Side-chain swaps in a minibinder for a Tat pathway signal protein

Target, a Tat pathway signal protein from Hyphomicrobiales: MNKVEAAGESCRTYFLIENQKGESWRSLKLDLFALDTDGVAAKRLAVEVGPVPGRKTLIKLFDFPGLNCSRLGRVLLNDVLACEGAAGSREDCLSAVETASRIDAVSFAK

Starting binder, 80 residues: GPPPAIVIRHFPGMGPESLRRLLERLREYVEREGDEAAARFAEELEEGLAELDALEEGEPFSFEMDQVQSALYRKVEEEQ

Structure prediction before any mutation:
């Protein structure tokens, strides 16, 4: 058995995604890293959070499989893999996204 | 530079419990203030929680809030 797999537990997290402008985004695909409490990259997820209608806020749920929530130290937004209905380049999309964490025990950074 | 278009906030932990607590706080707010928009938000959130409870692992979940609901969310959860 591969000992690096978690003990069958997932860490389900919620993200609140607020579109502060009137322009809707048809797609916004995020490249997320979950770092464990030792700072080691434990899981990587590419998640589609769109569509994100203008001036709306979404609550989205994502599972980090094989990662106990007590072991989750930080979520990192590594890159924006795709965006539609917004800025003209992927670099512009990344700069248009700000991250924050509601709970201090687990940070969310860019 | 210009302000960001998208703000993403992370809710670590046991997701459904956080939303149930939001629903509880919204209901308390409705009782205190008689706010009709908050009452509608609580009804929609209750429906969303029922949908969430029915999800299988890996199924997508999304719950949408308009500007009024987002302001109520912040008032009840993030700022107090």
């Amino acid at each position: 058995m591969n000992k690096v797999e978690a003990a069958g537990e997932s860490c389900r997290t919620y993200f609140l995604i607020e579109n502060q402008k009137g322009e809707s985004w048809r797609s916004l695909k995020l490249d997320l890293f979950a770092l464990d409490t030792d700072g080691v990259a434990a899981k990587r997820l590419a998640v589609e959070v769109g569509p994100v209608p203008g001036r709306k806020t979404l609550i989205k749920l994502f599972d980090f499989p094989g990662l106990n929530c007590s072991r989750l130290g930080r979520v990192l937004l590594n890159d924006v893999l795709a965006c539609e209905g917004a800025a003209g380049s992927r670099e512009d999309c990344l700069s248009a996204v700000e991250t924050a964490s509601r709970i201090d025990a687990v940070s969310f950074a860019k | 530079g210009p302000p960001p278009a998208i703000v993403i906030r992370h809710f670590p932990g046991m997701g459904p419990e956080s939303l149930r607590r939001l629903l509880e706080r919204l209901r308390e707010y409705v009782e205190r203030e008689g706010d009709e928009a908050a009452a509608r938000f609580a009804e929609e959130l209750e429906e969303g929680l029922a949908e969430l409870d029915a999800l299988e692992e890996g199924e997508p979940f999304s719950f949408e809030m308009d500007q009024v609901q987002s302001a109520l969310y912040r008032k009840v959860e993030e700022e107090q």

The site lay mostly on the target's strands. The binder's first strand formed backbone hydrogen bonds with target L16 and E18 on one side and A96, E98 and A100 on the other. Its second strand paired with target T57 and I59, and its helices added side-chain contacts.

All structures and binding outcomes here came from computer prediction, and none was measured. Each candidate carried one swap and was compared with the parent sequence, meaning the best design up to that point.

The first candidate changed E to D at position 77, in the binder's third helix, and predicted binding stayed about level. Neither acid held a steady contact with the target, so shortening the side chain apparently had little to disturb. The parent sequence kept E77.

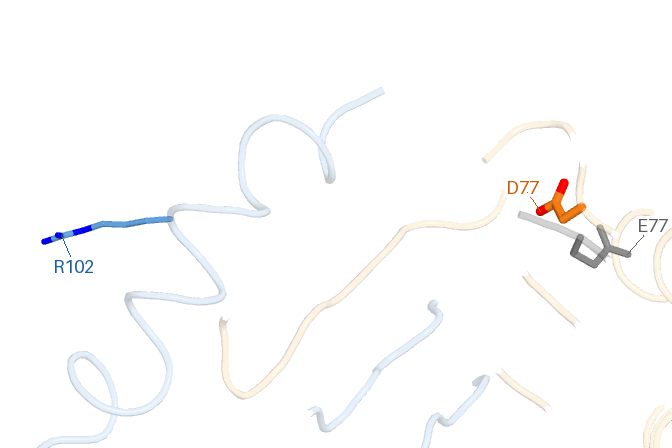
E to D at binder position 77 near target R102, with the old side chain in gray, the new one in orange and target residues in blue. The close-ups each come from a single predicted structure, whose polar contacts are dashed; only those that persist from model to model count as bonds in the text.

V to L at position 7, in the first strand, also performed about like the parent sequence in silico and was not kept. The backbone hydrogen bond to target E18 survived, while the side chain traded target Q20 for E98. Elsewhere, binder P16 left target Y14 and binder S62 lost its hydrogen bond to target K60. The retained strand pairing may explain the tolerance.

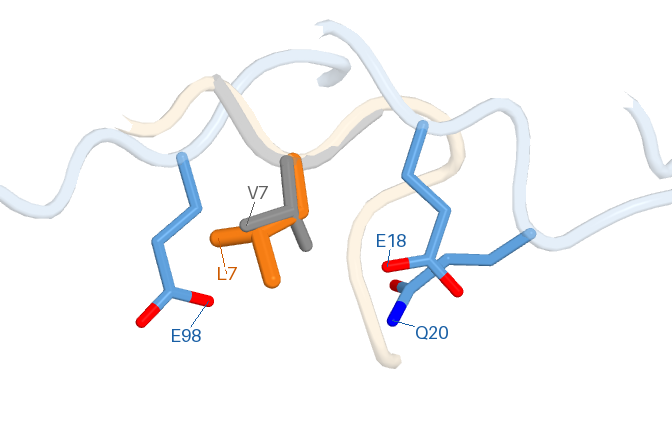
V to L at position 7, with target E18, Q20 and E98.

Swapping M to G at position 65, in the second strand, made predicted binding far weaker. Methionine had paired with the backbone of target T57 and rested against T57 and I59. With glycine, the binder could not be placed on the target with confidence. Glycine has no side chain and tends to destabilize strands, and either could have contributed.

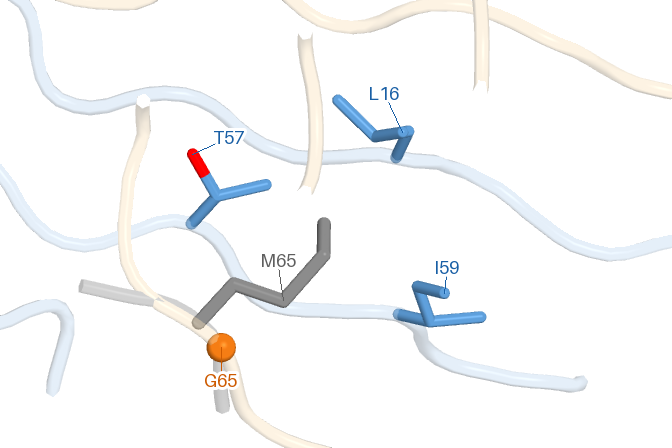
M to G at position 65, with target L16, T57 and I59.

L to F at position 52, in the second helix, gave a poorer predicted binder. Leucine had touched target Y14, and phenylalanine reached R12 and L61 as well. The added contacts did not explain the loss, though a broad, rigid ring may have been an awkward fit.

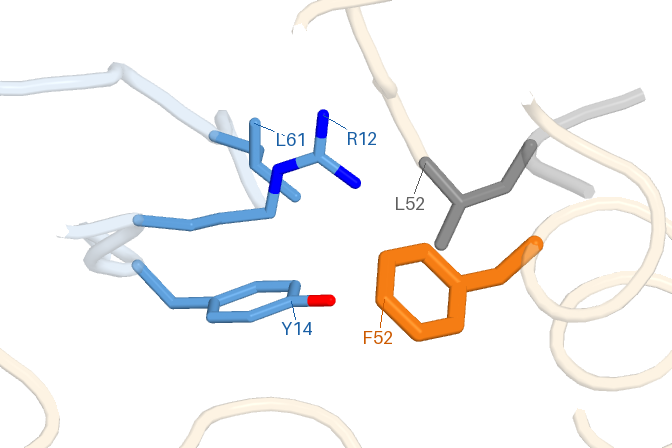
L to F at position 52, with target R12, Y14 and L61.

The candidate with I to K at position 8, in the first strand, underperformed in silico. Isoleucine had nestled among target F15, I17, L30 and V97, with backbone hydrogen bonds to E98 and A100. Lysine only touched E98. The binder shifted, and its P4 and A5 lost their contacts too. The likely cause was the cost of burying a charge among hydrophobic side chains.

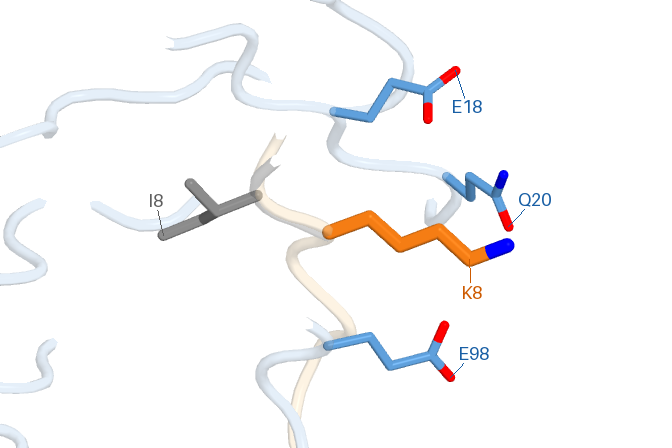
I to K at position 8, with the old binder laid onto the new pose and target E18, Q20 and E98 shown.

A to P at position 5, in the loop before the first strand, left predicted binding essentially unchanged. Alanine had made backbone hydrogen bonds with target Q20 and A96. Proline, which has no amide hydrogen, kept only the Q20 bond but leaned on K21 and A96. Binder P4 also gained target V97, while binder P16 lost target Y14. These changes may have cancelled out, and the parent sequence retained alanine.

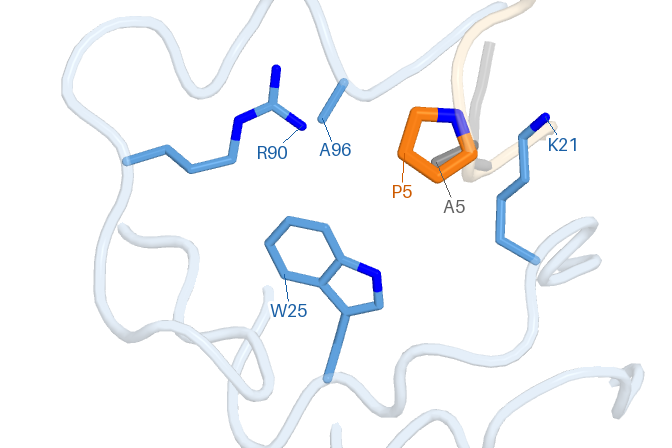
A to P at position 5, with target K21, W25, R90 and A96.

I to A at position 6, in the first strand, was expected to hurt binding. Isoleucine had touched target N19, W25, L28 and V97, whereas alanine reached only W25. The backbone bonds to A96 and E98 remained, suggesting that strand pairing could not make up for an underfilled hydrophobic patch.

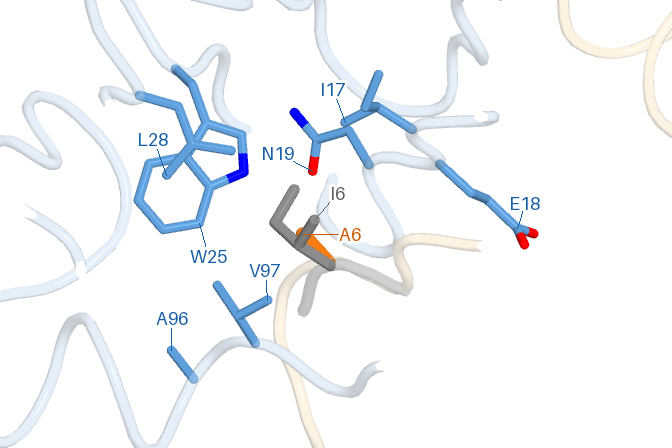
I to A at position 6, with target residues including N19, W25, L28 and V97.

With S to W at position 62, in the second strand, predicted binding was weaker. Serine had both touched target K60 and hydrogen-bonded to it. Tryptophan still lay against K60 but lost the bond and found no new partner, so its bulk seemed to bring nothing in return.

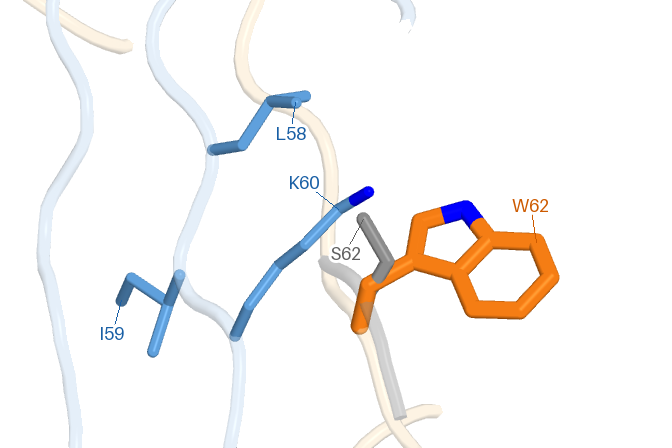
S to W at position 62, with target L58, I59 and K60.

L to M at position 52 was expected neither to help nor to hurt, and leucine stayed. The side chain's contact moved from target Y14 to L61. Set beside the phenylalanine result, this suggested that the position accepted aliphatic side chains more readily than a ring.

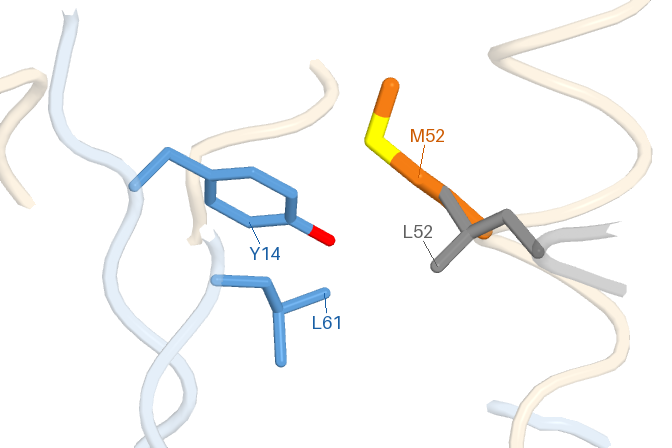
L to M at position 52, with target Y14 and L61.

Y to F at position 73, in the third helix, produced a far better predicted binder and became the parent sequence. Tyrosine had rested on target L16, and phenylalanine reached both L16 and I59, although binder P16 lost touch with target Y14. The swap removed only a hydroxyl group. That polar group had shown no hydrogen bond to the target, so its removal probably let the ring settle onto a hydrophobic surface more cheaply.

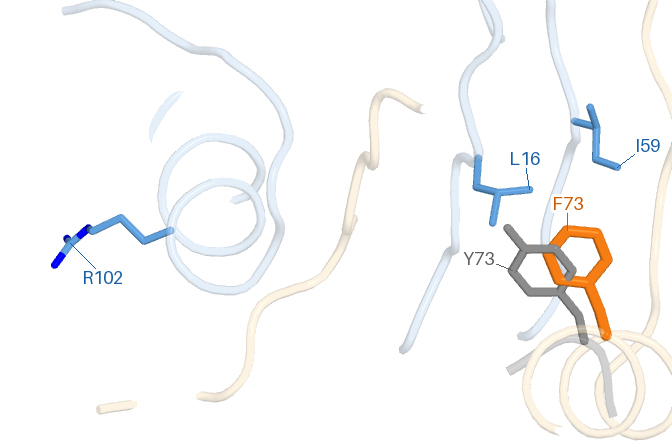
Y to F at position 73, with target L16, I59 and R102.

L to E at position 55, in the loop after the second helix, underperformed the new parent sequence in silico. Leucine had covered target L61, but glutamate made no lasting contact. Binder L52 and F61 formed new contacts with L61, evidently without offsetting the loss. A carboxylate was probably a poor partner for this nonpolar spot.

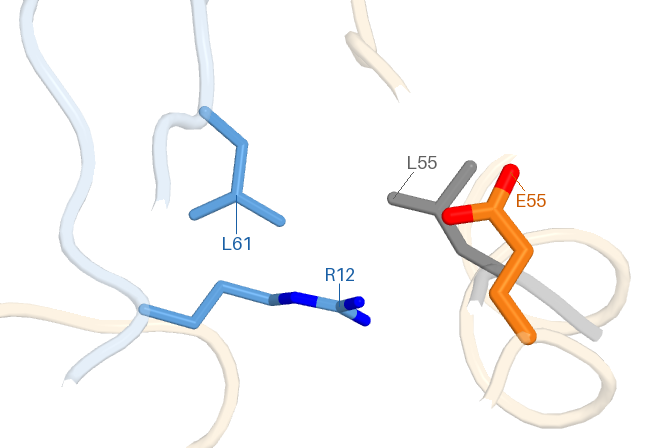
L to E at position 55, with target R12 and L61.

S to E at position 62 weakened predicted binding. Glutamate replaced serine's hydrogen bond with a salt bridge to target K60 and also touched L58, so the contacts alone did not account for the result. Since tryptophan had also fared worse, the position may have preferred a small polar residue.

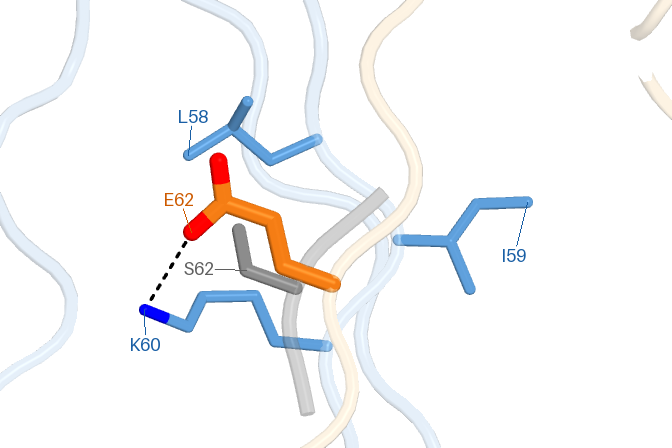
S to E at position 62, with target L58, I59 and K60.

M to L at position 65 was expected to hurt binding greatly. Leucine preserved the backbone bond to target T57 and the packing against T57 and I59, and some contacts were even gained elsewhere, leaving the drop unexplained. Taken with glycine, it hinted that the site needed the reach and flexibility of methionine's unbranched chain.

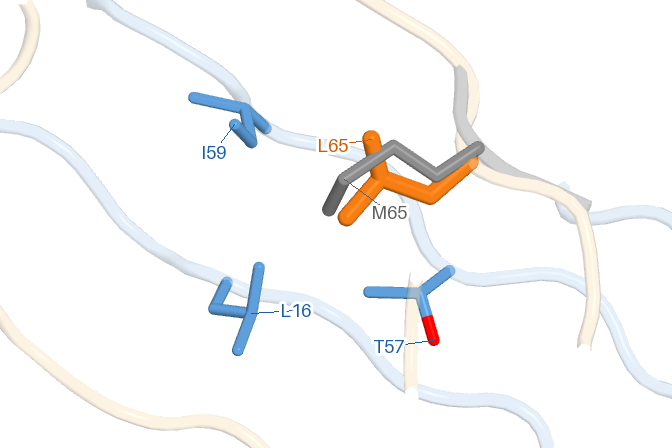
M to L at position 65, with target L16, T57 and I59.

P to I at position 16, in the first helix, made no clear difference to predicted binding and was not adopted. Proline had only grazed target Y14, and isoleucine brushed E5 and Y14 just as lightly. Such marginal contact presumably gave the side chain little influence.

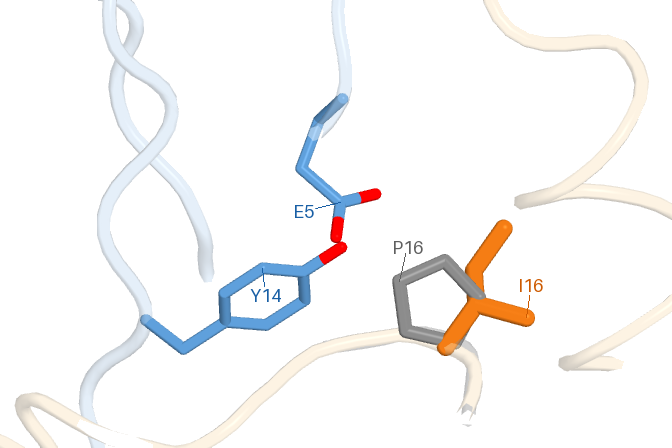
P to I at position 16, with target E5 and Y14.

F to Y at position 63, in the second strand, yielded a poorer predicted binder. Both residues paired with the backbone of target I59 and lay against it, so no lost contact explained the change. By analogy with position 73, a hydroxyl may have been unwelcome near this hydrophobic residue.

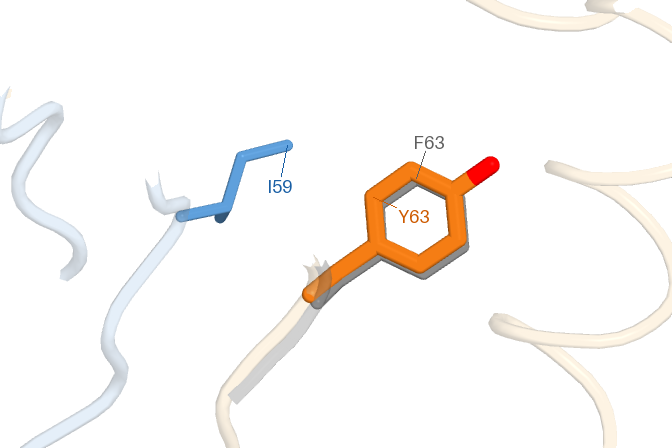
F to Y at position 63, with target I59.

H to W at position 10, at the end of the first strand, outperformed the parent sequence in silico and replaced it. Histidine had touched target F15, V75 and V106. Tryptophan kept F15 and V75, extended to T13, L72, R74, S107 and F108, and hydrogen-bonded to T13. Its backbone also paired with A100 and R102, while binder L52 and F61 gained contacts with target L61. The larger indole ring probably filled a mostly hydrophobic pocket while offering a hydrogen-bond donor.

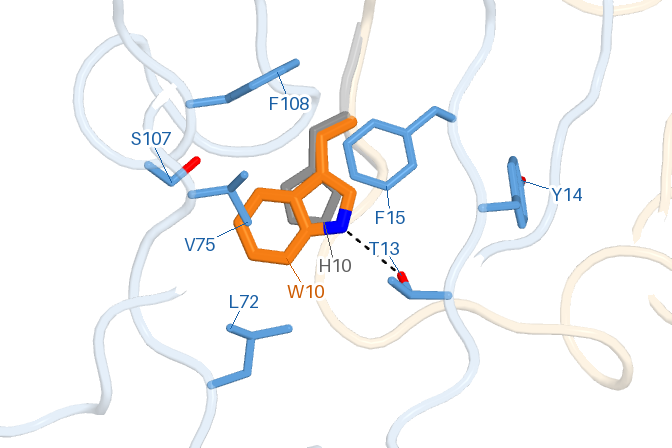
H to W at position 10, with target residues including T13, F15, L72, V75 and F108.

A to P at position 5, now alongside F73 and W10, gave stronger predicted binding and was carried forward. Proline again gave up the backbone bond to target A96, kept the one to Q20 and touched K21 and A96, but this time it also reached W25. Binder P4 gained target V97, and binder W10 and P12 gained target V106, although backbone bonds to target L61 and D63 were lost. Because the same swap had been neutral earlier, its value seemed to depend on the rest of the binder.

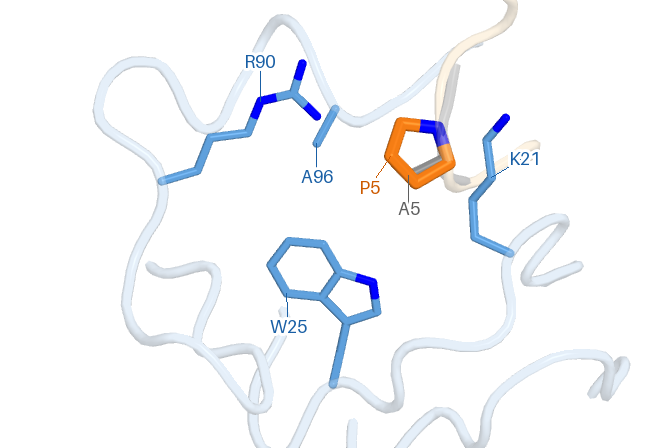
A to P at position 5, with target K21, W25, R90 and A96.

Predicted binding was far weaker after F to H at position 61, in the second strand. Phenylalanine had packed against target L61, while histidine made only a backbone hydrogen bond with it. Binder P5, R9 and W10 lost contacts as well. The smaller, more polar ring probably could not provide the same hydrophobic cover.

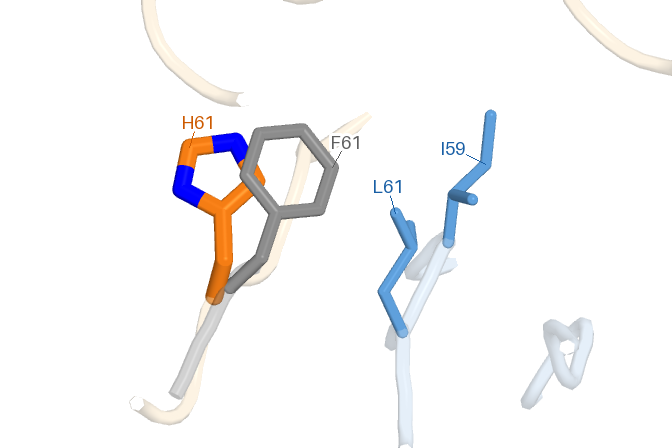
F to H at position 61, with target I59 and L61.

W to M at position 10 underperformed in silico, and tryptophan was retained. Methionine kept the backbone bonds to target A100 and R102 and much of the packing, and picked up S101 and I103. However, it lost L72, R74, S107 and the hydrogen bond to T13, and neighboring binder F11 lost its own bond to T13. Like histidine, it seemed unable to fill the pocket as the indole did.

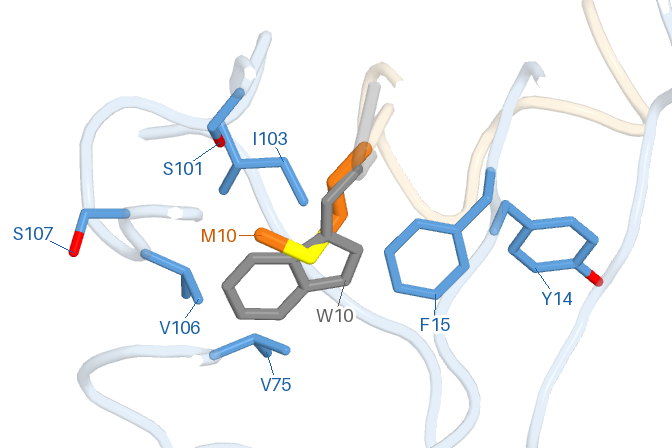
W to M at position 10, with target residues including F15, V75, S101, I103 and V106.

The best design overall combined Y to F at position 73, H to W at position 10 and A to P at position 5. It was a far better predicted binder than the starting design, and its interface was modelled with confidence.

Final binder: GPPPPIVIRWFPGMGPESLRRLLERLREYVEREGDEAAARFAEELEEGLAELDALEEGEPFSFEMDQVQSALFRKVEEEQ

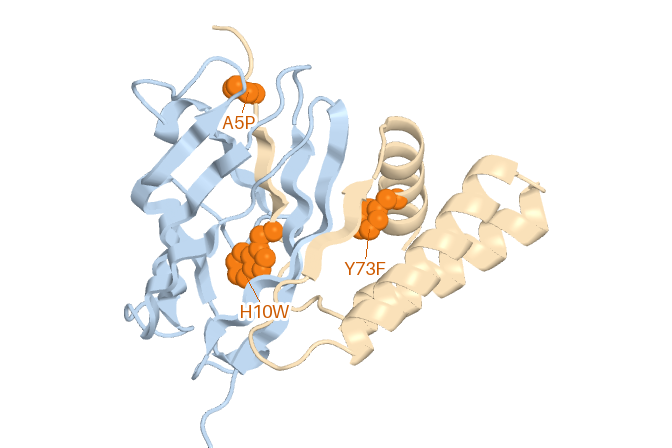
The final complex, with the target in pale blue, the binder in pale orange and the side chains that differed from the start as orange spheres.

The predictions favored a binder that paired its strands with the target's and supported them with well-fitted hydrophobic side chains. In the first strand, that meant isoleucine at position 6 against target L28 and V97, isoleucine at 8 among target F15, I17 and L30, and tryptophan at 10 between target T13, F15, V75 and F108. Proline at 5 was favored once W10 and F73 were present. Around target T57, I59 and L61, the preferred binder residues were phenylalanine at 61, 63 and 73, methionine at 65 and leucine at 55, with a small serine at 62 facing target K60.

The predictions disfavored charge at binder positions 8 and 55, a hydroxyl on the ring at 63 or 73, histidine at 61, smaller side chains at 6 and 10, glycine or leucine at 65, and added bulk at 52 or 62. Positions 7, 16 and 77 tolerated the swaps tried. Extra contacts alone did not guarantee stronger predicted binding, and matching each side chain's shape and polarity to its patch of the target appeared to matter more.